The target is a ribonuclease P protein component from Candidatus Woesebacteria: MTLGRQFTLKKTTEFKEVIKNGKKLNSDSFIFYYLKSADQSNSRFGFIISKKVSNKASLRNRSKRAMSEAVRRIAFTIENPVDCVFVAKSDIIKKYTSDLIHETESIFEKAKLVSK

The starting binder is a nanobody, numbered sequentially rather than by an antibody scheme: QVQLVESGGGVVQPGRSLRLSCAASGSISDIFTMGWYRQAPGKQRELVASINVFNDDTNYADSVKGRFTISRDNSKNTMYLQMNSLKPEDTAVYYCYARLLRISGGLSEGDTEYWGQGTQVTVSS

The predicted pose of the binder on its target:
Amino acid sequence: MTLGRQFTLKKTTEFKEVIKNGKKLNSDSFIFYYLKSADQSNSRFGFIISKKVSNKASLRNRSKRAMSEAVRRIAFTIENPVDCVFVAKSDIIKKYTSDLIHETESIFEKAKLVSK
Amino acid sequence: QVQLVESGGGVVQPGRSLRLSCAASGSISDIFTMGWYRQAPGKQRELVASINVFNDDTNYADSVKGRFTISRDNSKNTMYLQMNSLKPEDTAVYYCYARLLRISGGLSEGDTEYWGQGTQVTVSS
Repeated sequence: MTLGRQFTLKKTTEFKEVIKNGKKLNSDSFIFYYLKSADQSNSRFGFIISKKVSNKASLRNRSKRAMSEAVRRIAFTIENPVDCVFVAKSDIIKKYTSDLIHETESIFEKAKLVSK
Repeated sequence: QVQLVESGGGVVQPGRSLRLSCAASGSISDIFTMGWYRQAPGKQRELVASINVFNDDTNYADSVKGRFTISRDNSKNTMYLQMNSLKPEDTAVYYCYARLLRISGGLSEGDTEYWGQGTQVTVSS
């Protein structure tokens, strides 16, 4: 078993549950949806990055990797298990990884998913 | 795998209304976004309105806010664009659009896009 798989949303129905029933916060690079779950032992994450954001797979993959790093850095500070979906906006391809880390930290604080 | 069929276009006078319909069929369970784009002669295709089919959140171009309303009927897999107070500047071919999710390991891949054939809307006196 890989550590990363237990932290990912795997099915369209799981993405739908978070987007339909979760709370929504806007950010510059993404829309953030989150849904607290009593039945999960750990937080799970999903990313949606469409071709409308960029036609270049390399830029989309770079953004996915940057978001994965941002999430990895904050995941252990999340107080209670939560399912999260990030829906990328067009500005995401212009951002450095450090910008996305800061943005993700700020959105988790705004959502009150972490201390401080 | 998804087919989109538009209807409701036509010729109308300024200030009048039209309602466009888009019926979706095929493998529709993974549709994440539906919407309308338009293209006037000599111009680039532009987003008019979109709706997130998971939570019904909507988005509108500034040029149509307050005049156009996007909605859908889940039971008929049909999306609508109500166009009120039409102006000559709204003259264009209107295209229905759908974007599907494909999930692999918690990430969507680049989405699969489907487009309708388009329906002409002409606003003229």

The site centers on a target strand running from F45 to S50, flanked by hydrophobic F15 and I19 and by basic residues including K24, K51, K52, R60 and K64. The binder's CDR3 lies along this strand, while CDR1 and CDR2 reach toward I19. All structures and binding effects described here are computed, not measured in a laboratory. Each variant is built from and compared with the incumbent, the best design so far.

## Variant 1

L107M/G110I outperforms the starting design by a wide margin in silico and becomes the incumbent. M107 keeps leucine's contacts with target F47 and K64 and also reaches S68. Where glycine only grazed the target, I110 rests against I48 and S50 and forms backbone hydrogen bonds with I49 and K51. Binder S108 gains a backbone bond to target I49 too. Isoleucine favors extended conformations, so longer strand pairing is a plausible cause, though neither substitution is tested alone.

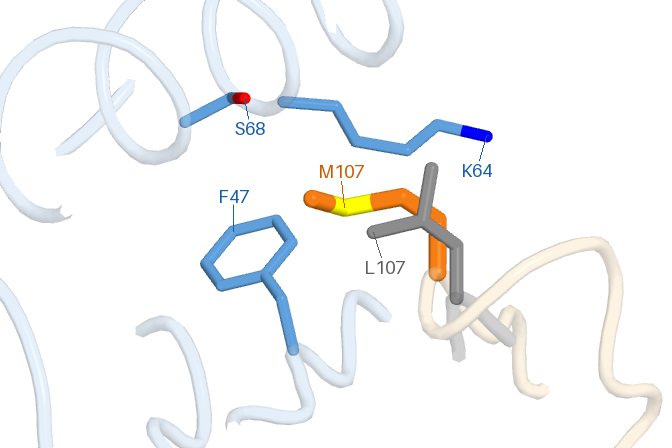
L107M beside target F47, K64 and S68, with the old side chain gray, the new one orange and target residues blue. These views use one predicted model apiece and draw its polar contacts as dashes; the description keeps to bonds found in a majority of the models.

## Variant 2

L101Y/I110L is a far poorer predicted binder. In the incumbent, L101 touches target F15 and I48, and I110 lies along the strand. The variant cannot be placed reliably, so no new contacts explain the result. Tyrosine's bulk or leucine's different branching could be responsible.

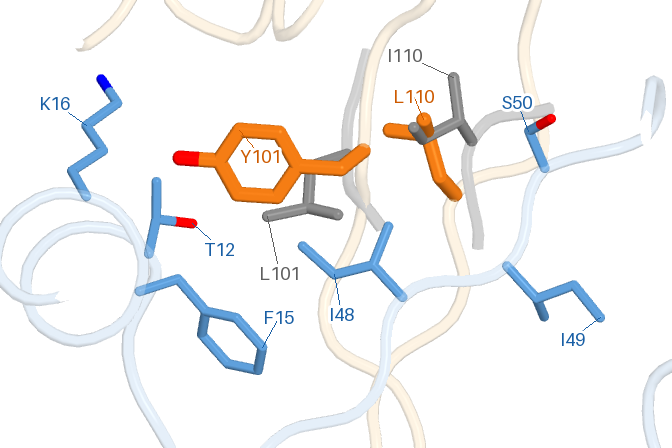
L101Y and I110L with target F15, I48, I49 and S50.

## Variant 3

I110H/D111Q underperforms in silico. H110 only brushes target I49 and R60, giving up isoleucine's packing and backbone bonds, and Q111 loses aspartate's contact with target K51. Binder E109 also loses its salt bridge to target R60, suggesting that this whole stretch of CDR3 loosens.

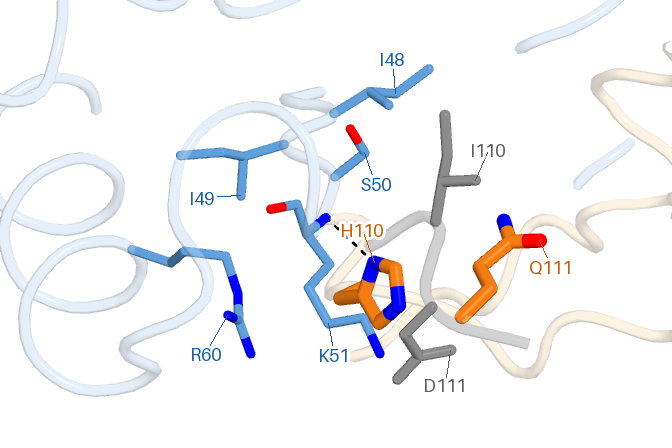
I110H and D111Q with target I48, S50, K51 and R60.

## Variant 4

With S29M/M107E/D111S, the design is a poorer predicted binder. E107 forms a salt bridge with target K64 but gives up methionine's contacts with F47 and S68. Position 29 hardly engages the target in either form, and S111 still touches target K51. The likeliest reading is that a charge pair does not repay the lost nonpolar contact.

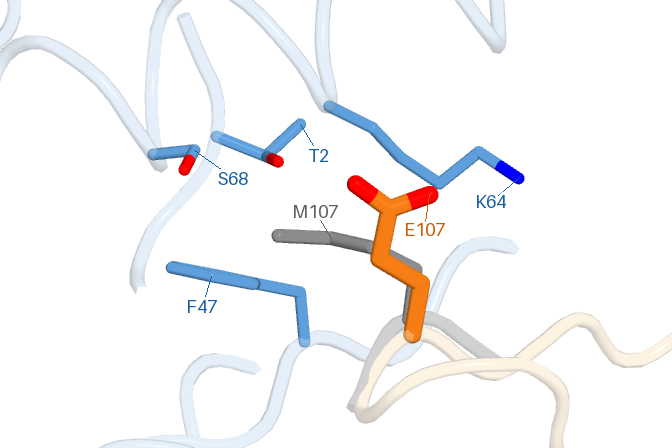
M107E with target F47, K64 and S68.

## Variant 5

N55F/G106K/S108G underperforms badly in silico. F55 adds target Y33 to its I19 contact, and K106 reaches L3, T8 and S68. G108 keeps its backbone bonds but has no side chain to meet target F15 and I48. Elsewhere, binder F32 leaves target I19 and I48, and binder D57 loses its salt bridge to K24. The new contacts apparently come at the expense of more useful ones.

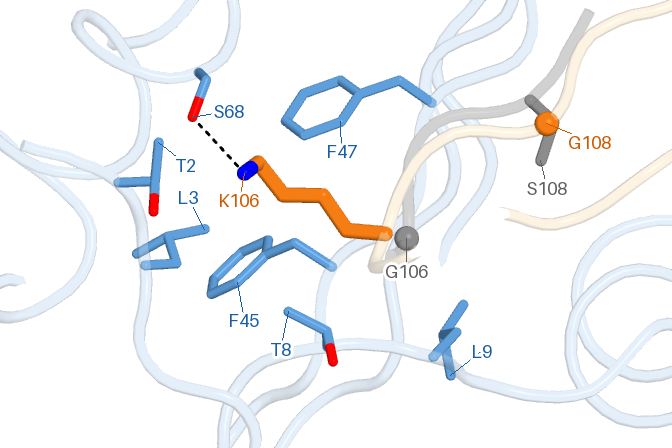
G106K and S108G with target L3, T8, F47 and S68.

## Variant 6

F32Y/R99E is a better predicted binder and replaces the incumbent. R99 hydrogen-bonded to target S50 but placed a positive charge beside K52. E99 turns that repulsion into a salt bridge, and binder D111 gains another with target K51. Y32 keeps the contact with target I48 while losing I19. The charge reversal is the more obvious explanation, but the two substitutions are not separated.

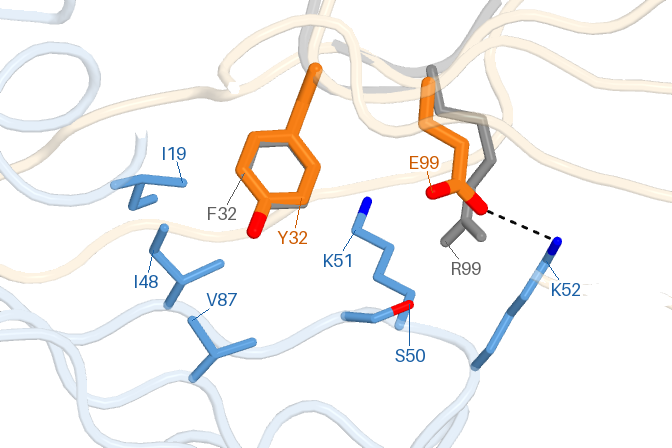
F32Y and R99E with target I19, I48, S50 and K52.

## Variant 7

In silico, L101F/I103F/D111Y underperforms the incumbent. F101 adds a contact with target T12, F103 loses one, and Y111 trades the K51 salt bridge for contacts along I48 to S50. The binder shifts, breaking the bonds from its D30 to target T12 and from its G106 to target F47. The aromatic rings may be too large for the original fit.

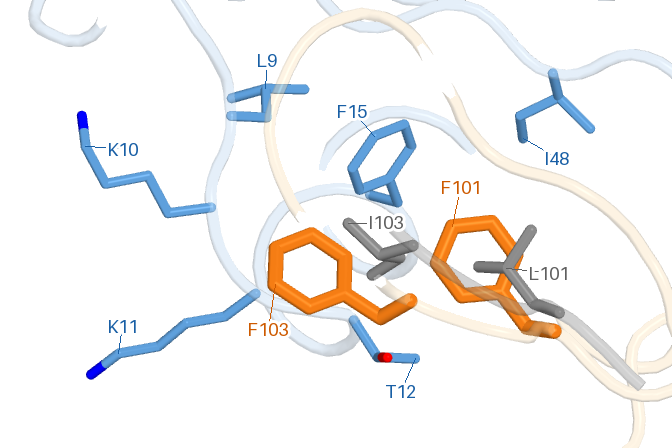
L101F and I103F with target K10, T12, F15 and I48.

## Variant 8

G105L/E109K/T112A makes a poorer predicted binder. E109 formed salt bridges with target R60 and K64, whereas K109 brings a like charge to that patch and makes only glancing contact. A112 cannot keep threonine's hydrogen bond to target K52, and L105 remains peripheral. Binder G106 and S108 lose backbone bonds as well, so the charge reversal may disturb the strand pairing.

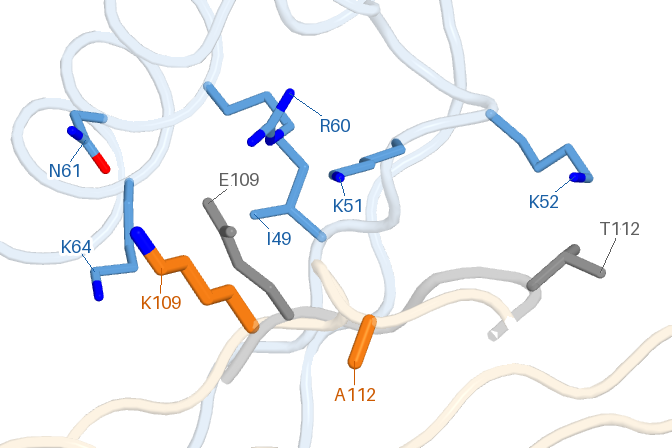
E109K and T112A with target K52, R60 and K64.

## Variant 9

Y32F/Y97D/E109Q underperforms in silico. F32 touches target I19 and V87 as well as I48, and D97 forms a salt bridge with K52, which tyrosine only skimmed. Q109, however, loses the salt bridges to target R60 and K64. Glutamine has nearly glutamate's shape, so this variant and the previous one suggest that the negative charge matters here.

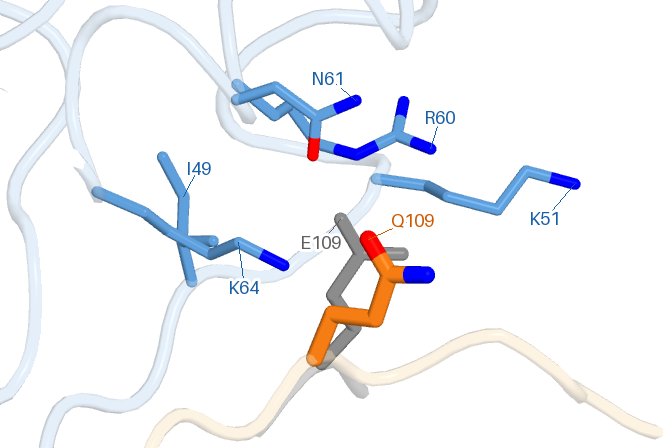
E109Q with target I49, R60 and K64.

## Variant 10

Combining N52R/D57K/L101V yields a much poorer predicted binder. Binder position 52 has no stable target contact before or after. K57 replaces a salt bridge to target K24 with repulsion, and the shorter V101 no longer reaches F15 or I48. Either loss could hurt, and added positive charge probably suits this basic surface poorly.

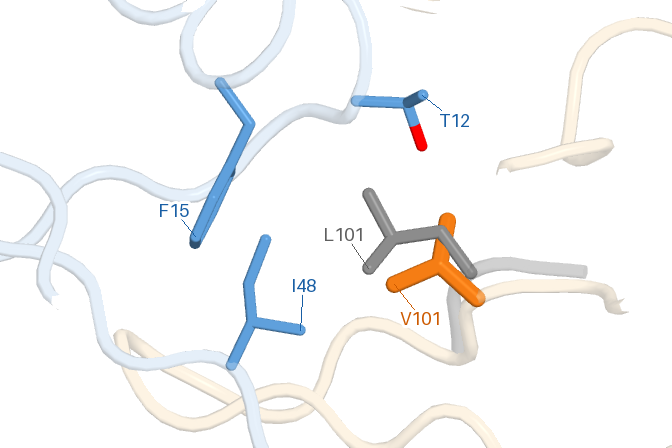
L101V with target T12, F15 and I48.

## Variant 11

Y32G/Y97E underperforms by a large margin in silico. Glycine removes the ring that lay against target I48, and binder F54 and I103 lose contacts around target T12 and F15. E97 gains a salt bridge with target K52, but as in variant 9, that is not enough. The ring at 32 may support the neighboring loops as well as touch the target.

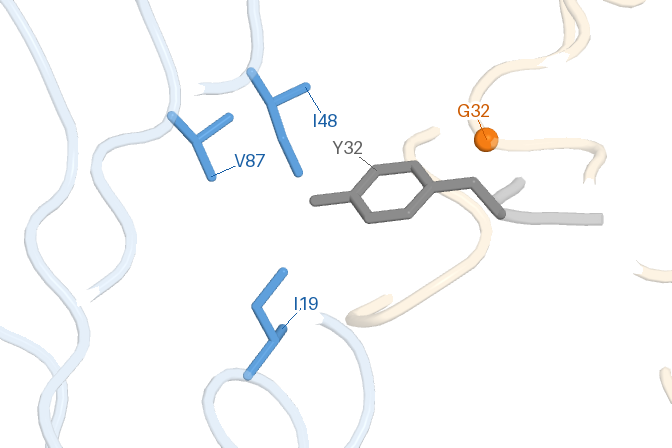
Y32G with target I19, I48 and V87.

## Variant 12

Y97R/L101I/I103V outperforms the incumbent in silico and takes its place. I101 keeps target I48 but releases F15, which binder S108 now touches. V103 retains target K10, T12 and F15 while losing K11. R97 sits near the like charge of target K52, and binder D111 loses its salt bridge to K51. These contacts do not explain the gain, although compact, β-branched residues may suit the loop's conformation.

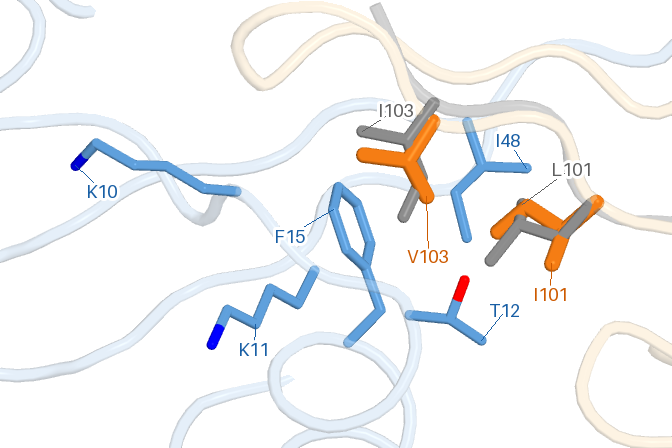
L101I and I103V with target K10, T12, F15 and I48.

## Variant 13

D30L/I110S is a far poorer predicted binder. L30 cannot make aspartate's hydrogen bond to target T12. S110 loses the packing against target I48 and S50 and the backbone bonds to I49 and K51. Histidine lost the same bonds, which suggests that the side chain at 110 holds the backbone in position to pair.

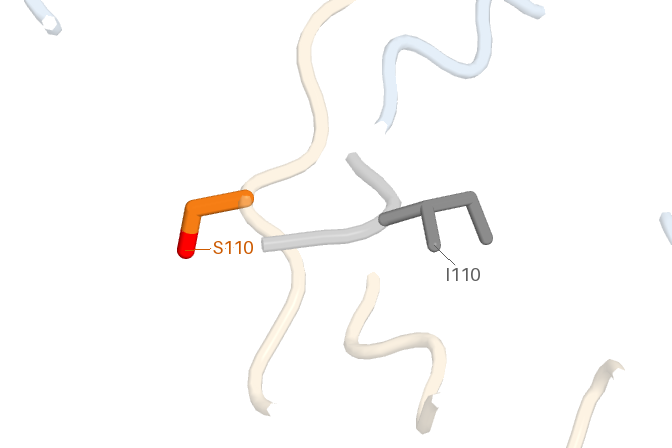
I110S with the old binder laid onto the new pose, and no target residue close enough to be drawn.

## Variant 14

The pair D57G/G106E underperforms in silico. G57 gives up the salt bridge to target K24. E106 reaches target T2, L3, T8 and S68, but loses glycine's backbone bonds to L9 and F47. A long side chain here may pull the loop away from the strand.

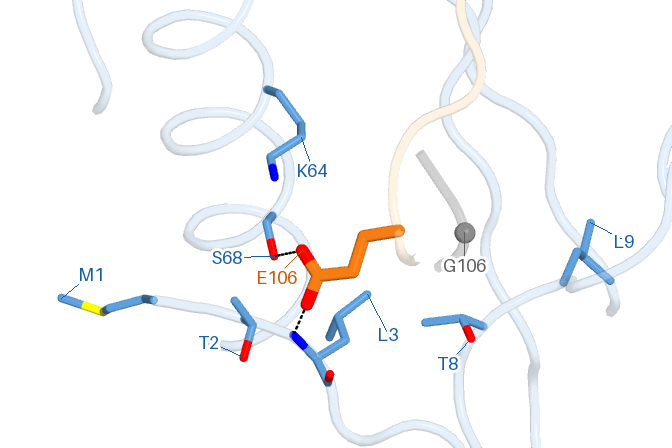
G106E with target T2, L3, T8, L9 and S68.

## Variant 15

G106A/S108N is a poorer predicted binder. Both positions keep their backbone bonds, A106 adds a contact with target T8, and N108 adds a hydrogen bond to the F47 backbone. Yet N108 loses serine's fit against target F15 and I48, and binder D30 and F54 both leave target T12. Even modest enlargement at these positions may displace the surrounding loops.

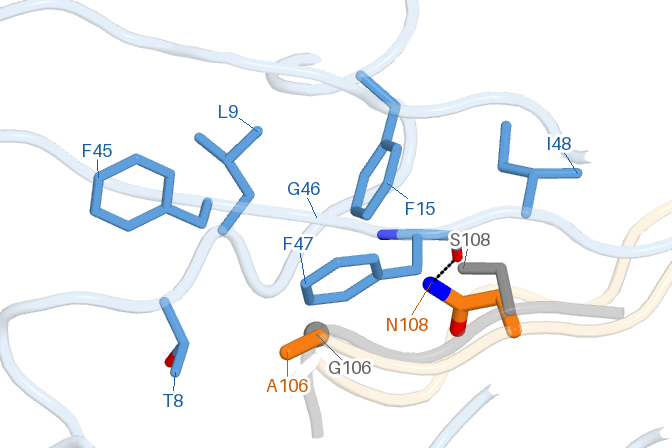
G106A and S108N with target T8, L9, F15, F47 and I48.

## What the predictions favor

Variant 12 is the best design overall. It carries F32Y/Y97R/R99E/L101I/I103V/L107M/G110I, has a confidently modelled interface, and is a far better predicted binder than the starting design.

Its sequence is: QVQLVESGGGVVQPGRSLRLSCAASGSISDIYTMGWYRQAPGKQRELVASINVFNDDTNYADSVKGRFTISRDNSKNTMYLQMNSLKPEDTAVYYCRAELIRVSGGMSEIDTEYWGQGTQVTVSS

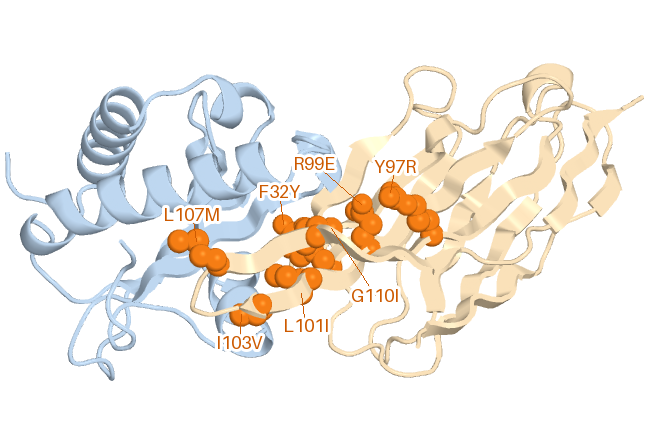
The final complex, with the target pale blue, the binder pale orange and side chains that differ from the start as orange spheres.

Because substitutions were tested in groups, the preferences at single positions are inferences. Above all, the predictions favor a CDR3 that pairs its backbone with target F47, I49 and K51. On the binder, this goes with small G106 and S108, a flexible nonpolar M107, and isoleucine at 110.

Around target T12, F15, I19 and I48, the predictions favor aromatic residues at binder positions 32 and 54, moderate aliphatic ones such as I101 and V103, and a hydrogen bond from D30. They also favor acids at particular places: binder D57 opposite target K24, E99 opposite K52, and E109 between R60 and K64.

The changes to avoid are aromatic bulk at binder positions 101 and 103, larger side chains at 106, removal of the ring at 32, replacement of S108 or I110, and loss of those acids. Extra acids at 97 or 107 form salt bridges but appear only in poorer predicted binders, so a new charge pair seems useful only when strand pairing and hydrophobic fit are preserved.